Side-chain changes in a nanobody against a ubiquitin Mut7-C domain-containing protein

The target is a ubiquitin Mut7-C domain-containing protein from a marine sediment metagenome, or possibly one domain of it.

Target sequence: MKIKVHLFGKLKELFQEEKSGDSYCIVINAKHQDTIQDVIKKIGISPKEISHAFLNHQYSSLDRKAKDKARLALFGRDMALIYGQYFPKIKD

Starting nanobody, numbered sequentially and not by an antibody scheme: QVQLVESGGGLVQAGGSLRLSCGASGTIISLFQMGWYRQASGKQRELVASISDDDTEVYADSVKGRFTISRDNAKNTVYLQMNSLKPEDTAVYYCKALRLTDDGREPYWGQGTQVTVSS

This is the structural model for those sequences.
């Protein structure tokens, strides 16, 4: 199951020492039934470092199952916003 | 004491292939997320590929199915198969072992092996 992961903010520093202003993109060959949280751990990020996750542009809880060929956007704590009021969080 | 030693680097023509090896001592690699990073002269060190303890593979988008990471737990060794090499792949390649803990991350690095891709 192939997922493109876009990393924003300080999360990029885990994968490169210098940054541009753009997101950093990696591809993970995830296992069937992996959640967003499982993907986060397997790419070397502690779930505690995640402020927001979007799966296919939908604001999502970390326990949501990942989807084949999905786009996953991950935002670090440096990018925390007032958010629950604007987007319903999708759960499995 | 974890020690990582890379080998297999060298000079290769564009379009060619190389296989890098990373031998580990002082630990069992099956306990770690293993990976390869690279750093070109004057540039940032960046992820190339990693493999989790359950063999889940991660790749930088820039290596688009040209590179394959694998490991052999019996030999305590991680490999990077690099195909269709381009001059832009020229860099020092570093092996990394990463253990995630409740308190953070414990990274270990090798000394690096030079890969040079000529046009």

All structures and binding effects described here are computed predictions, not measurements.

The first variant is Asp102→Gly, in the binder's CDR3 loop, where the aspartate only grazes target Lys48. The prediction flags this change as probably binding far more loosely than the starting design, which remains the baseline. No reliable bound arrangement emerges. So faint a contact hardly explains the loss, but glycine may make the loop too flexible to hold its shape.

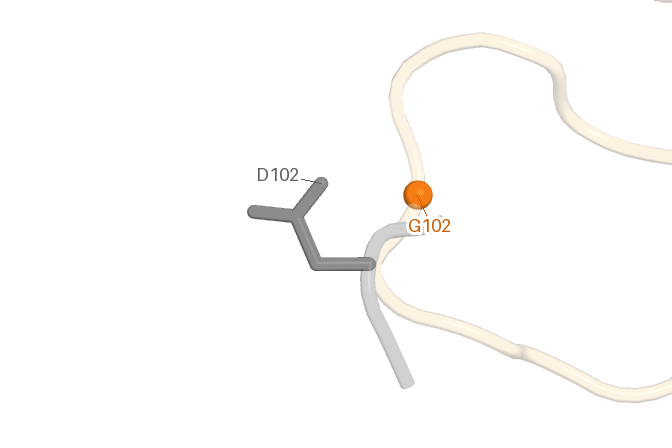
Asp102→Gly overlaid on the baseline pose, with the old side chain gray and the new orange; target residues, blue in these close-ups, are here too distant to be drawn. Throughout, dashed lines are the polar contacts of just the one model drawn; the text goes by what most predictions agree on, which may be fewer bonds.

Gln33→Tyr alters a CDR1 residue that lightly brushes target Lys41, Lys42, Ile43 and Gly44. Our calculations indicate that the change strongly disfavors complex formation, and it is dropped. The binder can no longer be placed with confidence, perhaps because a rigid aromatic ring needs more room than this stretch of the target leaves.

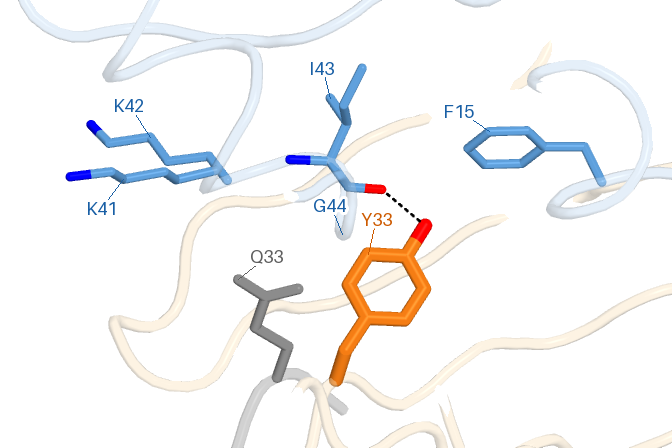
Gln33→Tyr with target Phe15 and Lys41 through Gly44.

Tyr59→Asn falls in CDR2, where the tyrosine's backbone hydrogen-bonds to the backbone of target Val27. Probably, as modelled, the change leaves the binder holding the target more tightly, and the variant becomes the baseline. Asparagine keeps the same hydrogen bond. Main-chain pairing evidently does not need the aromatic ring, although the contacts do not explain why the smaller residue does better.

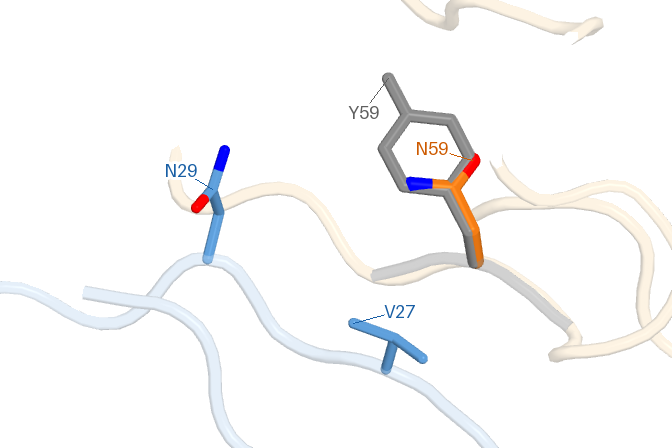
Tyr59→Asn with target Val27 and Asn29.

Gln33→Ile replaces a glutamine that, in this baseline, hydrogen-bonds to the backbone of target Lys42. Assessed for binding to the target, the variant is predicted to bind more strongly than the baseline, and Ile33 is carried forward with Asn59. The isoleucine rests against Lys42, plausibly because a compact nonpolar group suits the hydrocarbon stem of lysine.

More distant shifts may also contribute. Binder Leu100 now meets target Ile45, and the backbone of binder Asp102 hydrogen-bonds to target Ser46. Binder Asp61 loses a salt bridge to target Lys4, while binder Lys64 leaves both target Val27 and the like charge of Lys4.

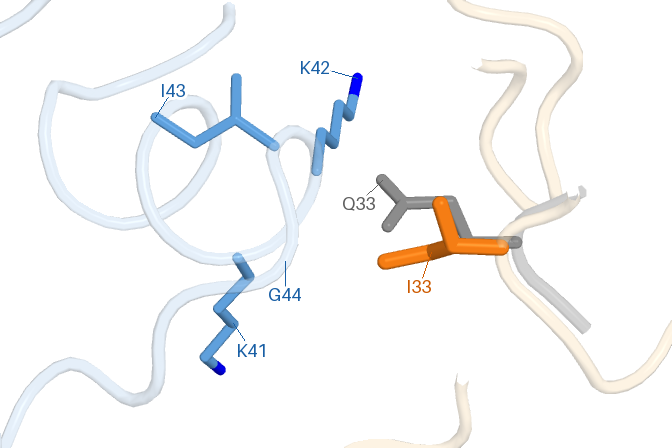
Gln33→Ile with target Lys41, Lys42, Ile43 and Gly44.

Ser52→Thr adds a methyl group to a CDR2 serine that lies against target Lys42. The change is flagged as probably binding much more loosely than the baseline, so serine stays. The prediction yields no dependable complex. Since threonine retains the hydroxyl, the likely difficulty is its branch, which may crowd the lysine or the binder's own loop.

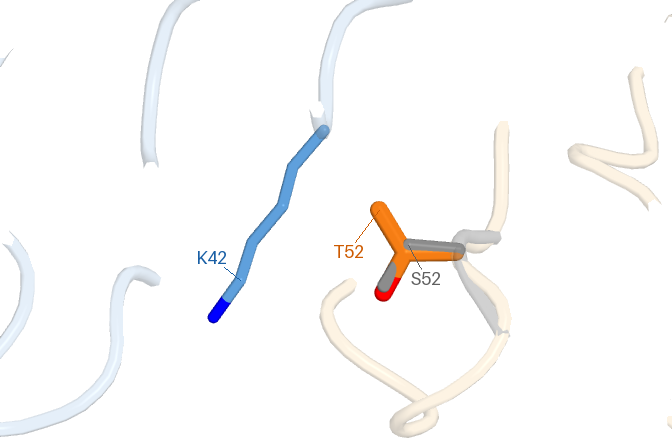
Ser52→Thr overlaid on the baseline pose, with target Lys42.

Asp102→Ala removes the carboxylate from a CDR3 residue whose backbone now hydrogen-bonds to target Ser46. Our calculations indicate that the change is roughly neutral toward complex formation, and the baseline stands. Alanine lacks that bond and only skims target Lys48. The acidic group seems dispensable in this setting, which suggests that glycine's difficulty lies in flexibility more than in lost charge.

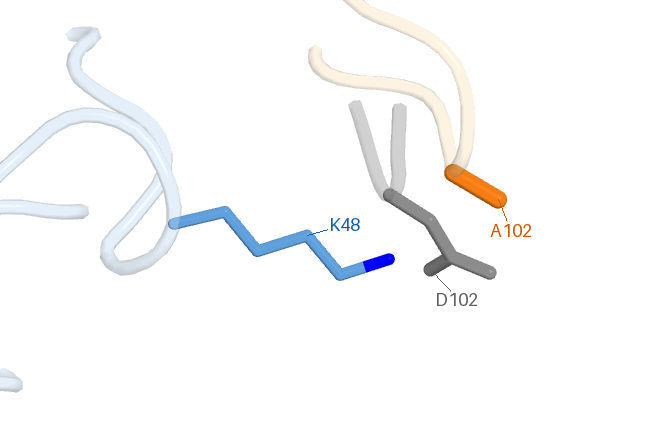
Asp102→Ala with target Lys48.

Asp102→Ser puts a small polar residue at the same site, again starting from the backbone bond to target Ser46. Probably, by prediction, this leaves the binder attached about as tightly, and aspartate is retained. The serine's backbone bonds to target Lys48 instead, and binder Lys64 comes near the like-charged target Lys4. The loop appears able to trade one backbone partner for another at little cost.

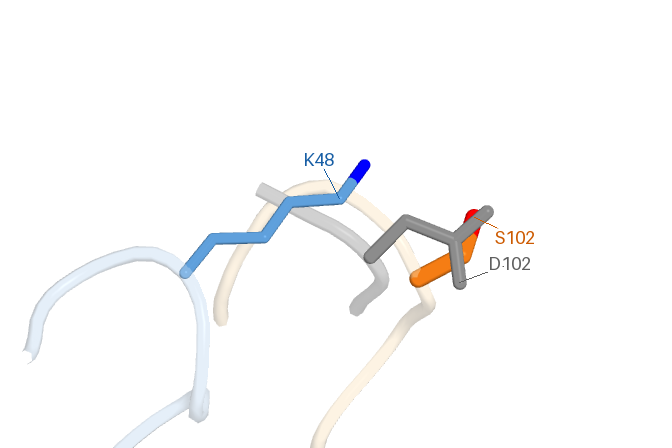
Asp102→Ser with target Lys48.

Ile33→Pro replaces the CDR1 isoleucine that rests on target Lys42. When its binding is computed, the variant holds the target far less strongly than the baseline and is set aside. No well-defined complex results. Proline is nonpolar too, but it restricts the backbone and has no amide hydrogen, so it may distort the segment that presents this side chain.

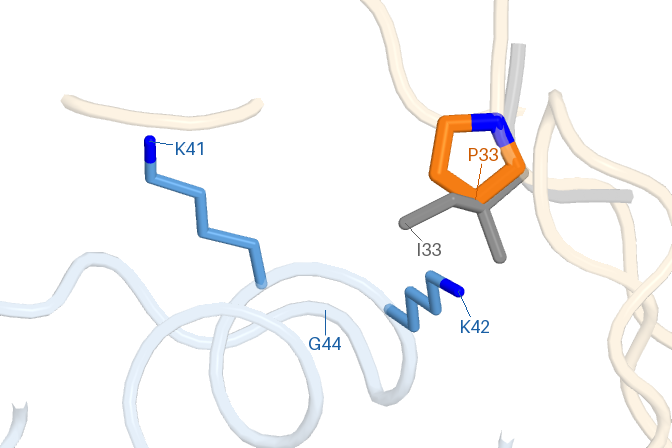
Ile33→Pro overlaid on the baseline pose, with target Lys41, Lys42 and Gly44.

Asp54→Glu lengthens a CDR2 side chain that forms a salt bridge with target Lys42. The prediction flags it as probably far looser in binding than the baseline, and Asp54 stays. The variant finds no convincing position on the target. With charge conserved, geometry is the likely cause: an extra methylene may misplace the carboxylate or unsettle the CDR2 turn.

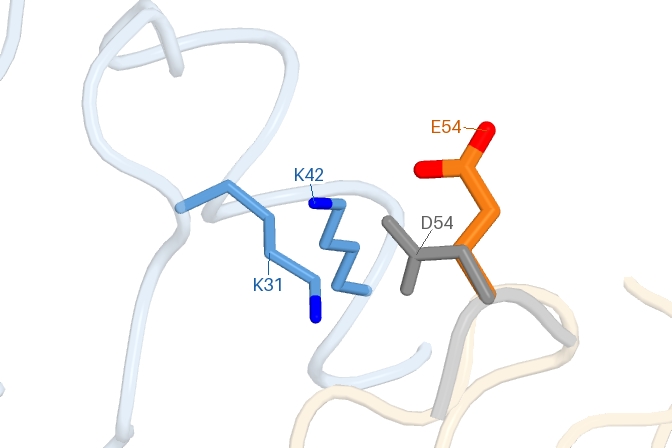
Asp54→Glu overlaid on the baseline pose, with target Lys31 and Lys42.

Ser52→Asp introduces a negative charge where the binder's serine touches target Lys42. Our calculations indicate that this greatly disfavors complex formation, and it is not kept. The bound arrangement is too uncertain to show new contacts. A nearby lysine does not guarantee a salt bridge, and aspartate may be too large here, costly to strip of water, or repelled by binder Asp54.

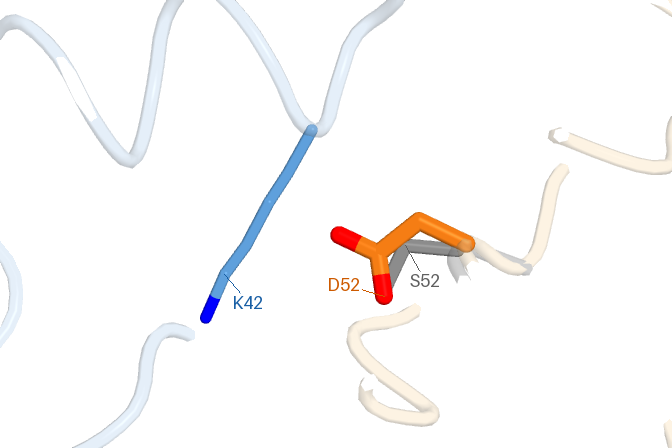
Ser52→Asp overlaid on the baseline pose, with target Lys42.

Glu106→Ile changes a CDR3 residue that has no persistent contact with the target. Probably, according to the calculations, it leaves the binder binding more tightly, and Ile106 joins Ile33 and Asn59 in the baseline. Isoleucine makes no lasting contact either, but its neighbor Arg105 gains a hydrogen bond to the backbone of target Gly44. Packing is lost between binder Val58 and target Ile43, and between binder Asp61 and target Cys25. The benefit is presumably indirect, with the branched residue reshaping CDR3 or the removal of a negative charge freeing the arginine.

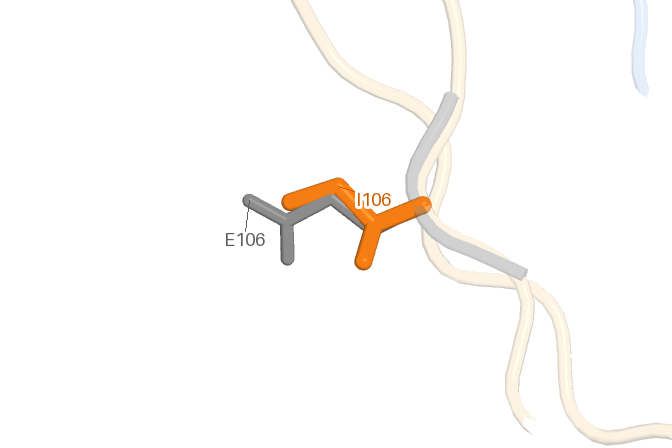
Glu106→Ile, with no target residue near enough to be drawn.

Asp102→Ala recurs on this baseline, where the aspartate has a salt bridge to target Lys48 as well as its backbone bond to target Ser46. In the computed assessment, the variant binds less strongly than the baseline, and aspartate stays. Alanine only brushes those residues. Binder Val58 regains target Ile43, and binder Asp61 packs and pairs backbones with target Cys25, apparently without making up the loss. The previously neutral change probably carries a cost because there is now a salt bridge to lose.

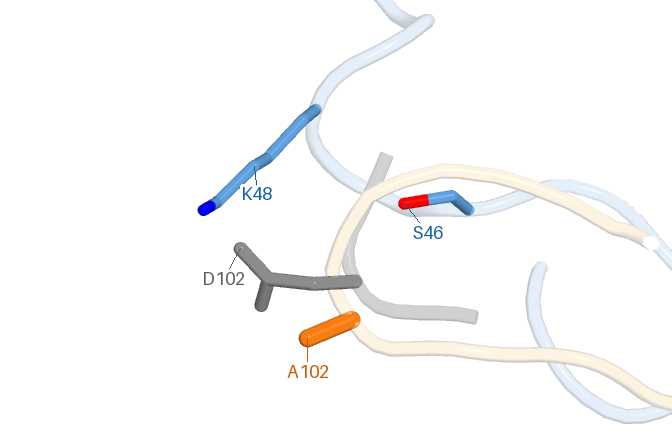
Asp102→Ala with target Ser46 and Lys48.

Ser52→Gly removes the small CDR2 side chain lying against target Lys42. It is flagged in the prediction as probably much weaker in binding than the baseline, and is discarded. Glycine keeps no consistent contact with the target, and binder Gln44 loses its hydrogen bond to the backbone of target Glu18. Taken with threonine and aspartate, this suggests a closely fitted space that serine fills without crowding.

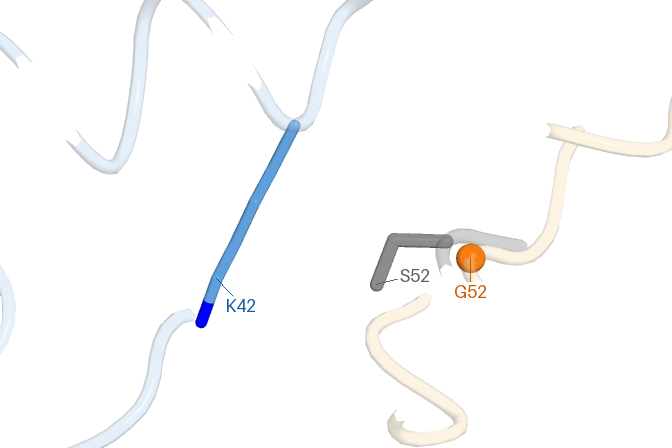
Ser52→Gly with target Lys42.

Phe32→Tyr adds a hydroxyl to a CDR1 ring that makes no sustained contact with the target. Our calculations indicate an essentially neutral effect on complex formation, and phenylalanine remains. Tyrosine also stays clear of the target, so the hydroxyl presumably finds neither a partner nor an obstacle there.

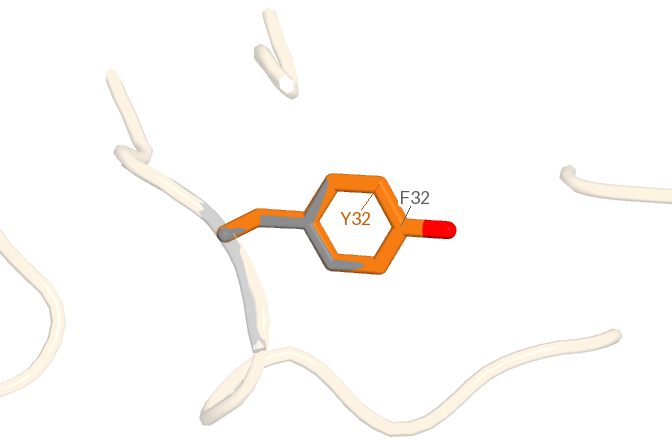
Phe32→Tyr, with no target residue near enough to be drawn.

Asp102→Leu substitutes a nonpolar side chain for the CDR3 aspartate that engages target Ser46 through its backbone and target Lys48 through its charge. Probably, as modelled, this leaves the binder binding far less tightly, and the baseline is unchanged. No trustworthy placement is found. Leucine cannot form the salt bridge, but neither can the less damaging alanine, so hydrophobic bulk in a polar spot likely adds a penalty.

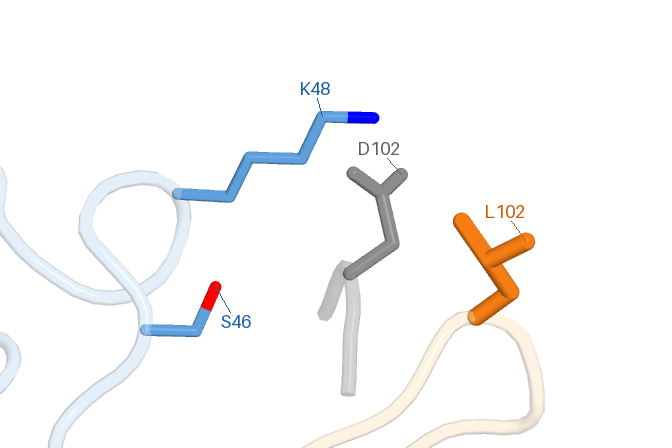
Asp102→Leu overlaid on the baseline pose, with target Ser46 and Lys48.

Ile33→Glu places an acid where the binder's isoleucine leans on target Lys42. Assessed against the baseline, the variant is expected to bind much less strongly, and isoleucine is kept. Its position on the target is unresolved. Glutamine, of similar size, is accommodated in the starting design, which points to the charge: a carboxylate may sit poorly beside the lysine's stem and nearby backbone carbonyls.

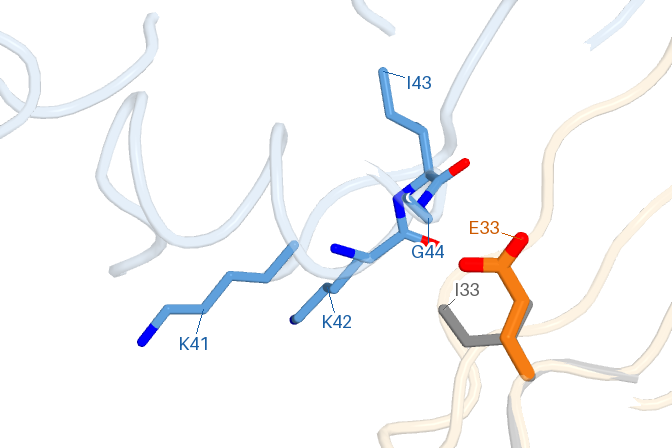
Ile33→Glu overlaid on the baseline pose, with target Lys41 through Gly44.

Thr101→Leu enlarges a CDR3 residue in glancing contact with target Ser46. The prediction flags its binding as probably indistinguishable from that of the baseline, and it is not adopted. Leucine touches Ser46 just as lightly, while binder Asp103 settles against target Lys48. Position 101 seems too peripheral for added nonpolar surface to matter.

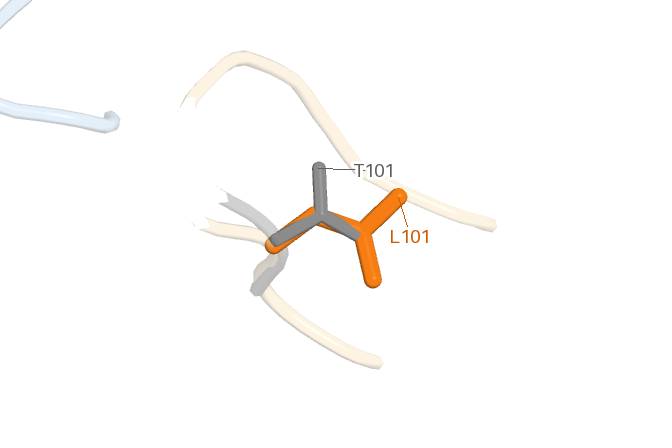
Thr101→Leu, with no target residue near enough to be drawn.

Glu57→Asp shortens a CDR2 residue whose backbone pairs with that of target Asn29. Our calculations indicate that the change is about neutral toward complex formation, so glutamate stays. Aspartate preserves the pairing, adds a hydrogen bond to Asn29 and packs against it. Binder Asp61 also gains a salt bridge to target Lys4 and contact with target Cys25. These additions bring no clear benefit, perhaps because exposed polar interactions largely replace ones with water.

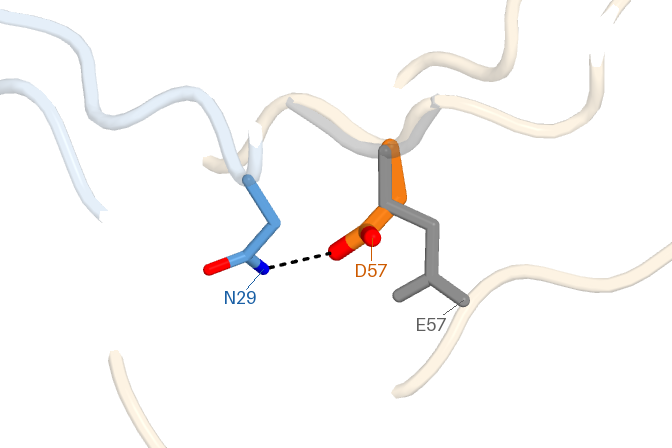
Glu57→Asp with target Asn29.

The best design overall is Gln33→Ile + Tyr59→Asn + Glu106→Ile. It is predicted to bind far better than the starting nanobody, with a confidently modelled interface.

Final sequence: QVQLVESGGGLVQAGGSLRLSCGASGTIISLFIMGWYRQASGKQRELVASISDDDTEVNADSVKGRFTISRDNAKNTVYLQMNSLKPEDTAVYYCKALRLTDDGRIPYWGQGTQVTVSS

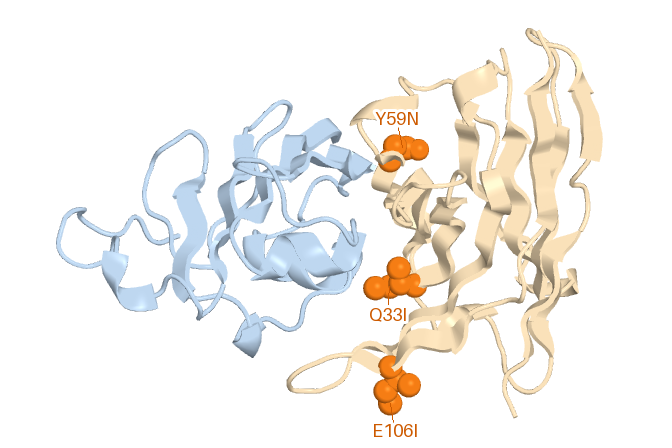
The whole final complex, with the target pale blue, the binder pale orange and the side chains that differ from the start as orange spheres.

The predictions favor a binder that fits closely around target Lys42. That means a compact nonpolar isoleucine at binder position 33, serine at 52 and a short acidic aspartate at 54, with Thr56 adding packing and a hydrogen bond. They strongly disfavor tyrosine, proline or glutamate at 33, threonine, aspartate or glycine at 52, and even glutamate at 54.

Binder positions 57 and 59 pair with the backbones of target Asn29 and Val27 and allow more freedom: either acid serves at 57, and asparagine is preferred to tyrosine at 59. Between them, nonpolar Val58 covers target Ile26 and Ile28. Framework residues Tyr37 and Leu47 lie against target Phe15, while the binder's Gln44 and Arg45 engage the target loop bearing Glu17 and Glu18, though no variant tests these side chains.

In CDR3, the favored design sets Leu98 and Leu100 against the target around Gly44, and pairs Asp102 with target Lys48 and Arg105 with target Glu49. Glycine and leucine are to be avoided at 102, as is alanine once the salt bridge is present. Isoleucine is preferred to glutamate at 106 despite lacking a steady contact of its own, so the predictions favor attention to the residues that may shape this loop as well as those that touch the target.